User: A tryptophan set between two leucines on a strand marks this site on a 3'-5' exonuclease from Rhodobacterales.

The target is: MFPDRESELVALSQWAQLLRSDGIEPDEIAVLVRSEELVEEFSDFDKFVLLPMHEAKGAEFRAVAVAALDHDKLPDEGRIYAARDEPQLDEVMATERHLLYVAATRARDHLWLSGVEPISEFLADILEAAARS

The starting nanobody is: QVQLQESGGGLVQPGGSLRLSCAASGDISRFQVLGWYRQSPGKQRELVATIFNGGSTIHVYSVKGRFTISRENAKNAWYLQMNSLKPEDTGVYYCHALSYDSKNSWGQGTQVTVSS

Modelled complex:
């Protein structure tokens, strides 16, 4: 976890370079973030498979980075604010947790987890899923 | 392959404290995630606490404020300070490490029993 986005981007770039030196091709590396706005923030990684998390369903990659696991980016604030009542909020929270689980399980060989502090409380679900592999 | 060894478990009364230690056979700075898990009888292994290579921590809700994870890179070790122990904290505690290559390393477990 990192103190700022710039530090996260640098560290992620170094990790991706190690994968490339091991012979992993750019189309085998996914960088998954929660939103289209974050895709723009991570645009330096557009030579890899750079996607919002919901677009990664049904695909698998040799390497996956699940990035920007920040408190205010996950769960998505737009979906939180759009919820009109407690049942809708509960559904949003459950869906957001499932989306993270799906993202973390797209990796076959290598998984990277990162974010800017303060970190999302949903990260515990990702860690438990990664520990089972 | 890094080997992990837990120590510090035992029998303690409710309200007591224990400190668990995990010693690694190699350089722990190579792991993105270090952690502690526990398994109560008849249940699945569950996360207790995590510390990242940069020092950030996560503690699950049931232990927040009572347990503290820490690390000592120079000794290739990490710790779980457990205070205000409750009977529901009883279980086998495992240290865990996740490498950047998505490889999991597990200790063999240490028993913690909280009983009158």

With both chains numbered sequentially, without an antibody scheme, how do they meet?

Advisor: That tryptophan, target W112, touches binder Y100. The binder's CDR1 and CDR3 hydrogen-bond to the strand's backbone, while its CDR2 and framework cover target M1 and a helical stretch that includes L123, L127 and A131. Every structure here is a prediction, and the effects on binding are computed from those structures, not measured.

User: The first trial edits the binder's CDR2 with T50->D and G54->Y. What happens?

Advisor: The result is a much poorer predicted binder, with no reliable placement on the target. T50 rests against target L127, and G54 only grazes target M1. A charge beside leucine could be costly, as could a ring replacing glycine, but the pair cannot be separated.

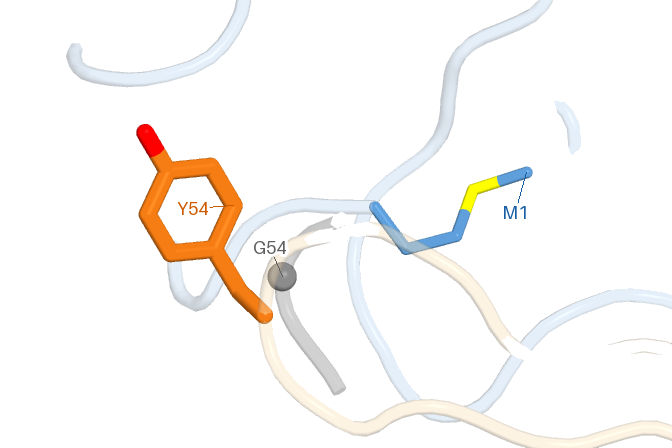
G54->Y near target M1, with the variant laid onto the earlier pose, the old side chain gray, the new one orange and target residues blue. Throughout, dashed lines are the polar contacts of just the one model drawn; the text goes by what most predictions agree on, which may be fewer bonds.

User: What about S56->G in CDR2 with D101->S in CDR3?

Advisor: Predicted binding is about the same, so the starting design stays. Glycine gives up serine's contact with target M1 and its hydrogen bond to target E117. Position 101 brushes target D109 and H110 either way. Binder Y100 gains a backbone hydrogen bond with target L111, which may offset the loss.

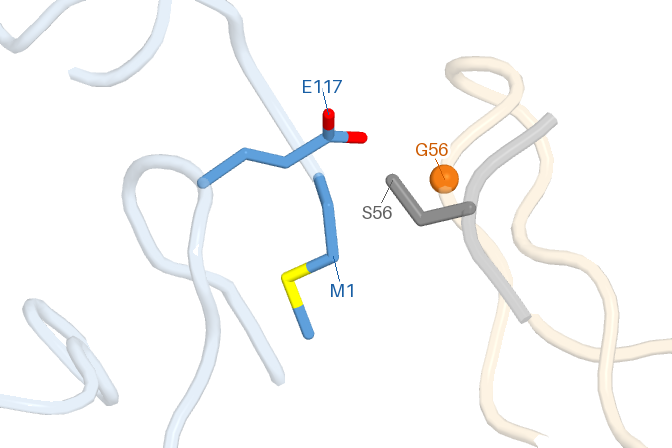
S56->G with target M1 and E117.

User: And I58->F, in CDR2?

Advisor: This is a better predicted binder and becomes the working design. Isoleucine touches target I119 and L123, whereas phenylalanine lies against E121, L123 and A124, so the flat ring seems to suit the helix surface. Binder S56 and Y100 also gain hydrogen bonds to the backbone of target M1 and L111, respectively.

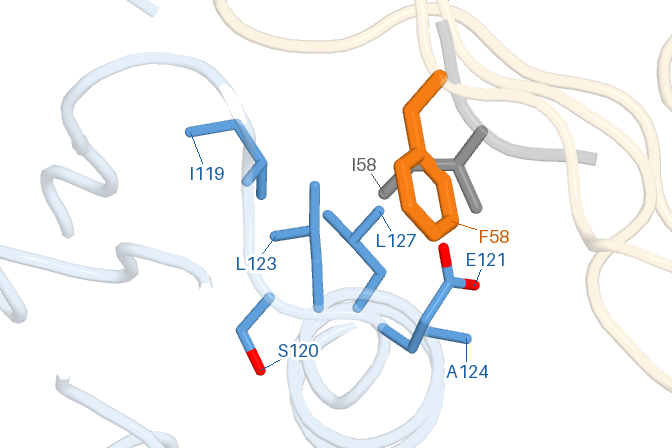
I58->F with target I119, E121, L123 and A124.

User: How does S56->D with Y100->S fare?

Advisor: It makes a far poorer predicted binder, and the model cannot settle on a complex. Aspartate would put a negative charge where S56 bonds to target E117, and serine lacks the ring that Y100 lays against target W112. Either could be responsible.

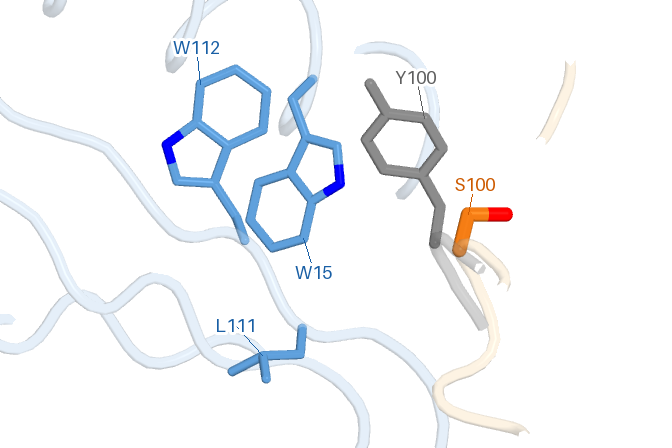
Y100->S with target W15, L111 and W112.

User: What does Y100->K do alone?

Advisor: It gives a poorer predicted binder. The lysine forms a salt bridge with target E60 and touches R108, replacing tyrosine's contacts with L111 and W112. The pose shifts: binder F58 reaches target I119, but binder Q32, S56 and K64 lose polar links to target L113, E117 and E121, respectively. The new charge pair apparently cannot repay those losses.

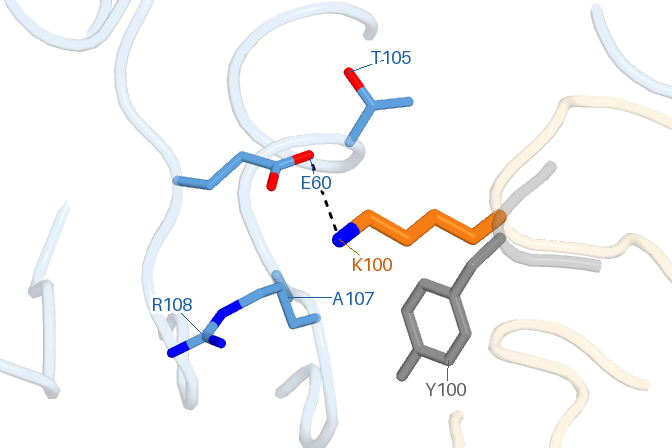
Y100->K with target E60 and R108, the old binder laid onto the new pose.

User: Suppose V33->W in CDR1 comes with S56->W.

Advisor: That is a much poorer predicted binder, without a dependable pose. V33 touches target L127, and S56 sits against target M1 and E117. Two large rings may overcrowd these spots, though one might be enough.

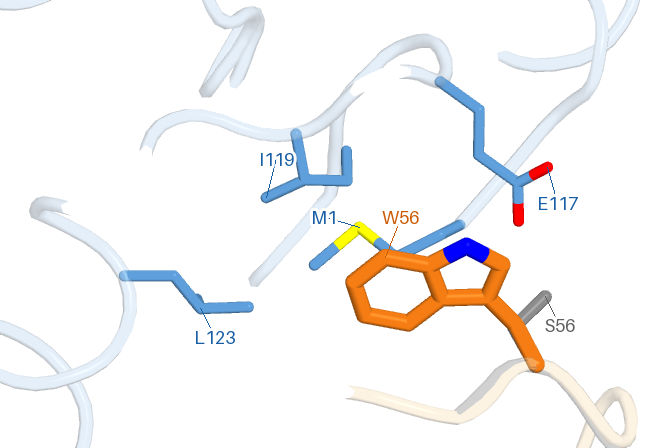
S56->W with target M1, E117, I119 and L123, the variant laid onto the earlier pose.

User: What of Q32->H in CDR1 and N104->Q in CDR3?

Advisor: A far poorer predicted binder results, with its position uncertain. Q32 hydrogen-bonds to the backbone of target L111 and L113, and N104 to that of target A130, A131 and S133. Both replacements are polar, but backbone partners demand a particular reach and angle, which either edit may spoil.

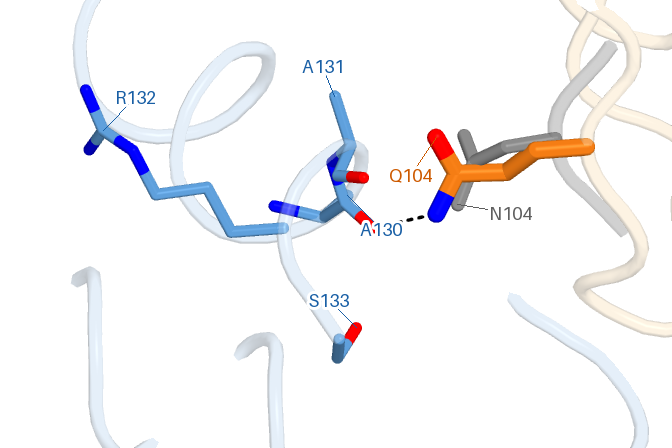
N104->Q with target A130, A131, R132 and S133.

User: And Q32->I together with F58->N?

Advisor: This too is a much poorer predicted binder, and no trustworthy complex emerges. Isoleucine's side chain cannot make Q32's hydrogen bonds to the target strand, and asparagine offers little nonpolar surface to target L123 and A124. Their shares of the loss are unknown.

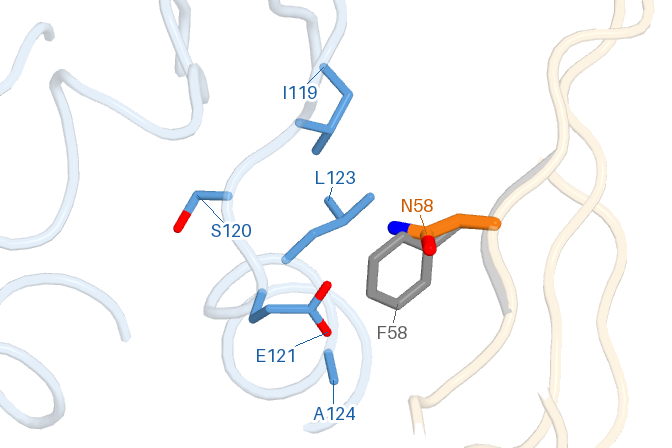
F58->N with target E121, L123 and A124, the variant laid onto the earlier pose.

User: What about N104->M by itself?

Advisor: That single edit yields a far poorer predicted binder, with no reliable docking. Methionine could still touch target A131, but it lacks the amide that bonds to the backbone there. This suggests the short polar side chain is an anchor.

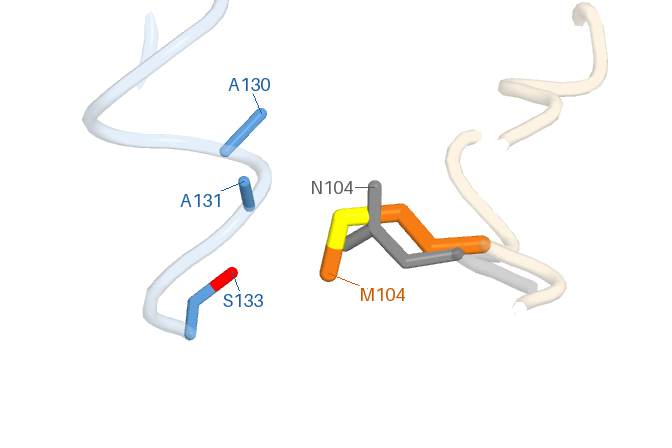
N104->M with target A130, A131 and S133.

User: How does Y100->N compare?

Advisor: It is a poorer predicted binder. Position 100 now makes a backbone hydrogen bond to target H110, losing its bond with L111 and its contact with W112. Binder V33 and F52 rearrange their contacts along the helix, and binder S56 releases target E117. As with lysine, the missing ring is a plausible cause.

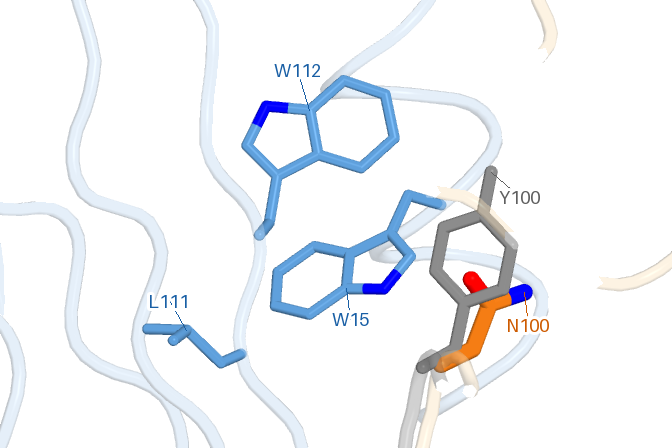
Y100->N with target W15, L111 and W112.

User: Next, G54->N in CDR2 with S99->D in CDR3?

Advisor: The pair makes a better predicted binder, and both edits enter the working design. N54 hydrogen-bonds to the backbone of target M1, where glycine has no steady contact. Position 99 has no steady partner before or after. Binder F58 gains target I119 and binder D101 bonds to target H110, while binder S102 loses its bond to target L111. N54 is the more direct explanation, but it is not isolated.

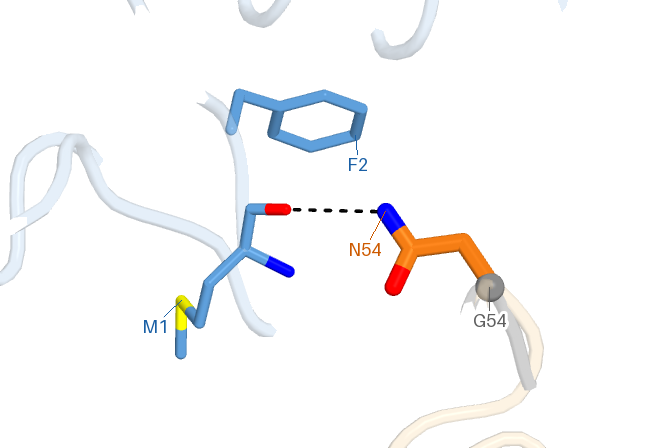
G54->N with target M1 and F2.

User: What follows from V33->I and N104->P?

Advisor: The design becomes a much poorer predicted binder that the model cannot place with confidence. Isoleucine adds bulk beside target L127, and proline cannot donate N104's hydrogen bonds to target A130 and S133. The methionine result makes position 104 the likelier cause.

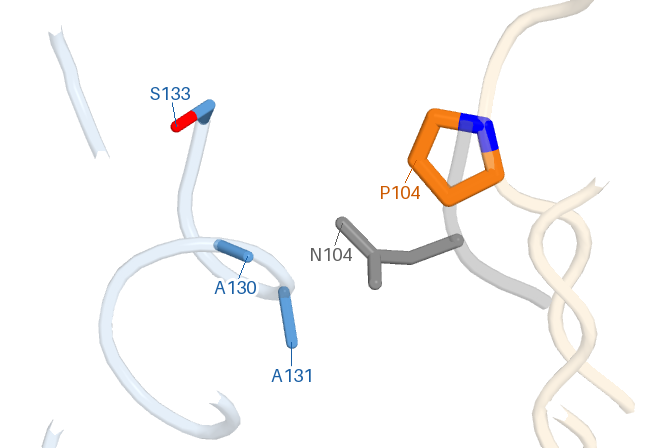
N104->P with target A130, A131 and S133.

User: And F52->I in CDR2 with S102->F in CDR3?

Advisor: They give a far poorer predicted binder, with no settled pose. F52's ring covers target M1 and L123, while S102 only skims target A107, D109, H110, L111 and S133. Isoleucine may cover too little, or phenylalanine may not fit at 102.

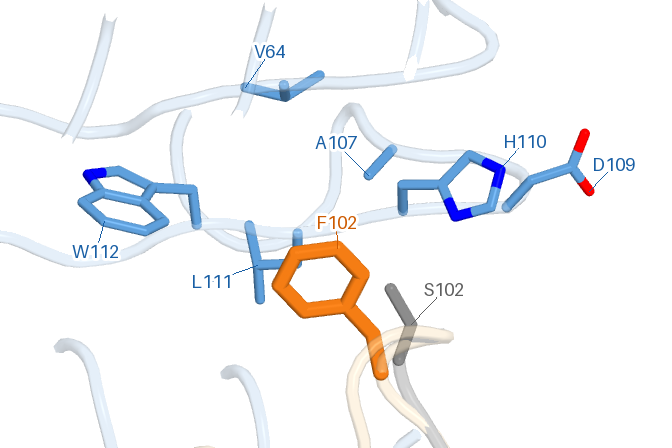
S102->F with target A107, D109, H110 and L111, the variant laid onto the earlier pose.

User: What about D101->N and S102->I?

Advisor: Here the outcome is a better predicted binder, and both are carried forward. N101 keeps the hydrogen bond to target H110 while shedding a negative charge near target D109. I102 nestles against target A107, D109, H110 and L111, plausibly filling space that serine leaves open. Both edits may contribute.

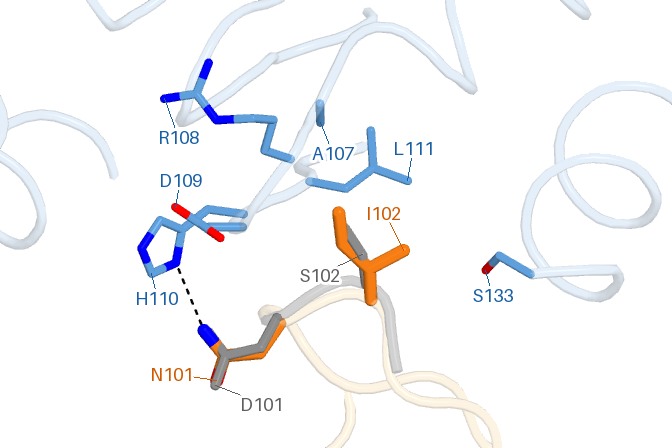
S102->I and D101->N with target A107, D109, H110 and L111.

User: What if N54->G comes with I102->G?

Advisor: That leaves a much poorer predicted binder. Position 54 loses its bond to target M1, and position 102 keeps only faint contact with target D109 and L111. Binder S56 trades its M1 hydrogen bond for one to target E117. At least one of the removed side chains appears to matter.

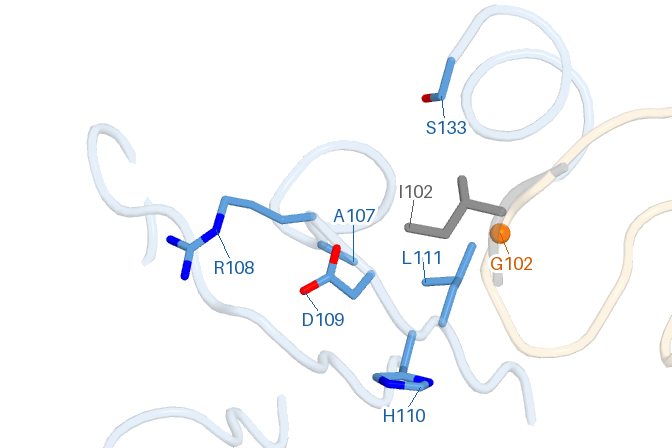
I102->G with target A107, D109, H110 and L111.

User: How does F58->Y fare?

Advisor: The added hydroxyl makes a poorer predicted binder. Tyrosine hydrogen-bonds to the backbone of target E121, but of phenylalanine's close contacts with I119, E121, L123 and A124, only L123 remains. Binder K64 also loses its salt bridge to E121. The new bond seems to cost the ring its fit.

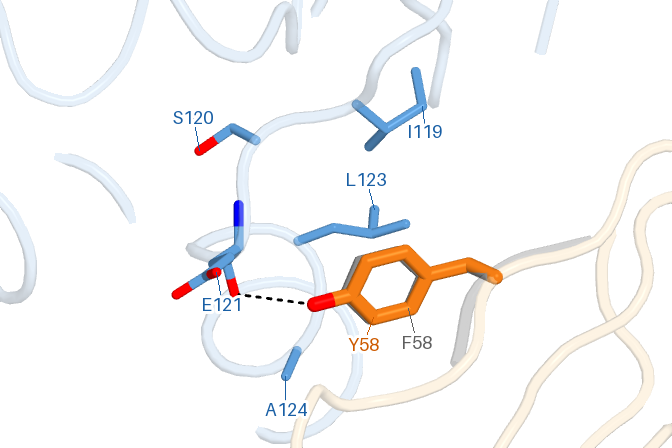
F58->Y with target I119, E121, L123 and A124.

User: And T50->P with F52->Y?

Advisor: Together they are a poorer predicted binder. P50 still touches target L127, and Y52 adds target I119 to M1 and L123. Binder N54 and S56 gain bonds to target E117, though S56 loses its bond to M1. These contacts do not clearly explain the decline.

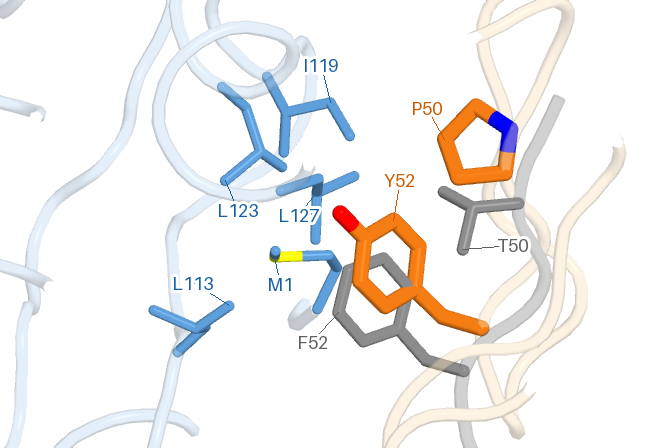
F52->Y and T50->P with target M1, I119, L123 and L127.

User: What about F52->W with K103->R in CDR3?

Advisor: This is a better predicted binder and becomes the working design. W52 keeps target M1 and L123 and also reaches L113 and L127, bridging strand and helix. Binder V33 and T50 give up target L127, and binder F58 gives up target A124. Position 103 has no steady contact either way, so the larger ring is the likely contributor, although it is not tested alone.

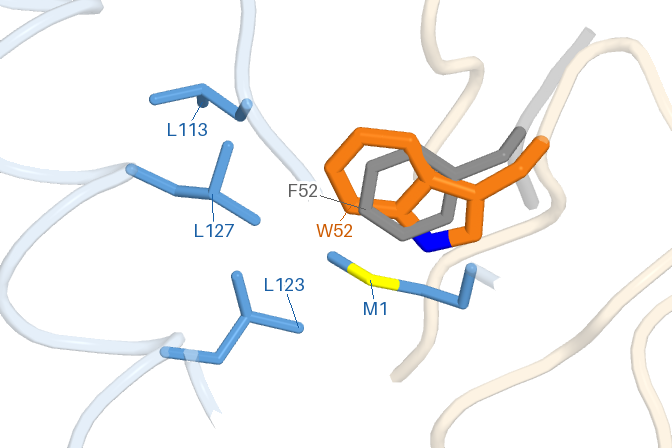
F52->W with target M1, L113, L123 and L127.

User: Which design is best overall, and what does this target want?

Advisor: The best carries F52->W, G54->N, I58->F, S99->D, D101->N, S102->I and K103->R. It is a far better predicted binder than the start, with a confidently modelled interface.

Its sequence is: QVQLQESGGGLVQPGGSLRLSCAASGDISRFQVLGWYRQSPGKQRELVATIWNNGSTFHVYSVKGRFTISRENAKNAWYLQMNSLKPEDTGVYYCHALDYNIRNSWGQGTQVTVSS

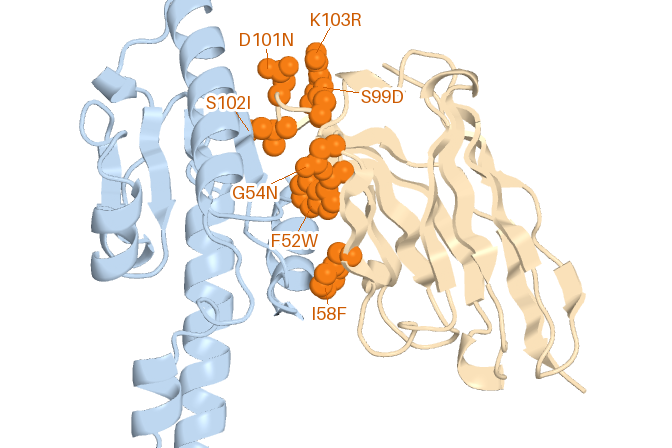
The whole final complex, with the target pale blue, the binder pale orange and side chains that differ from the start as orange spheres.

The predictions favor aromatic rings at three binder positions: tryptophan at 52 across target M1, L113, L123 and L127, phenylalanine at 58 beside I119, E121 and L123, and tyrosine at 100 against W112. They also favor a branched nonpolar side chain at 102, against target A107 and D109 to L111.

Around these, the favored design uses amides for hydrogen bonds: binder Q32 to the strand's backbone, N54 to that of target M1, N104 to that of target A130, and N101 to target H110. The evidence is firmest at 58, 100 and 104, where single edits are compared.

The predictions argue against removing the ring at 100, adding a hydroxyl to the ring at 58, or replacing N104. From paired edits only, they also caution against replacing Q32, putting charge at 50 or 56, or putting large rings at 33, 54, 56 or 102.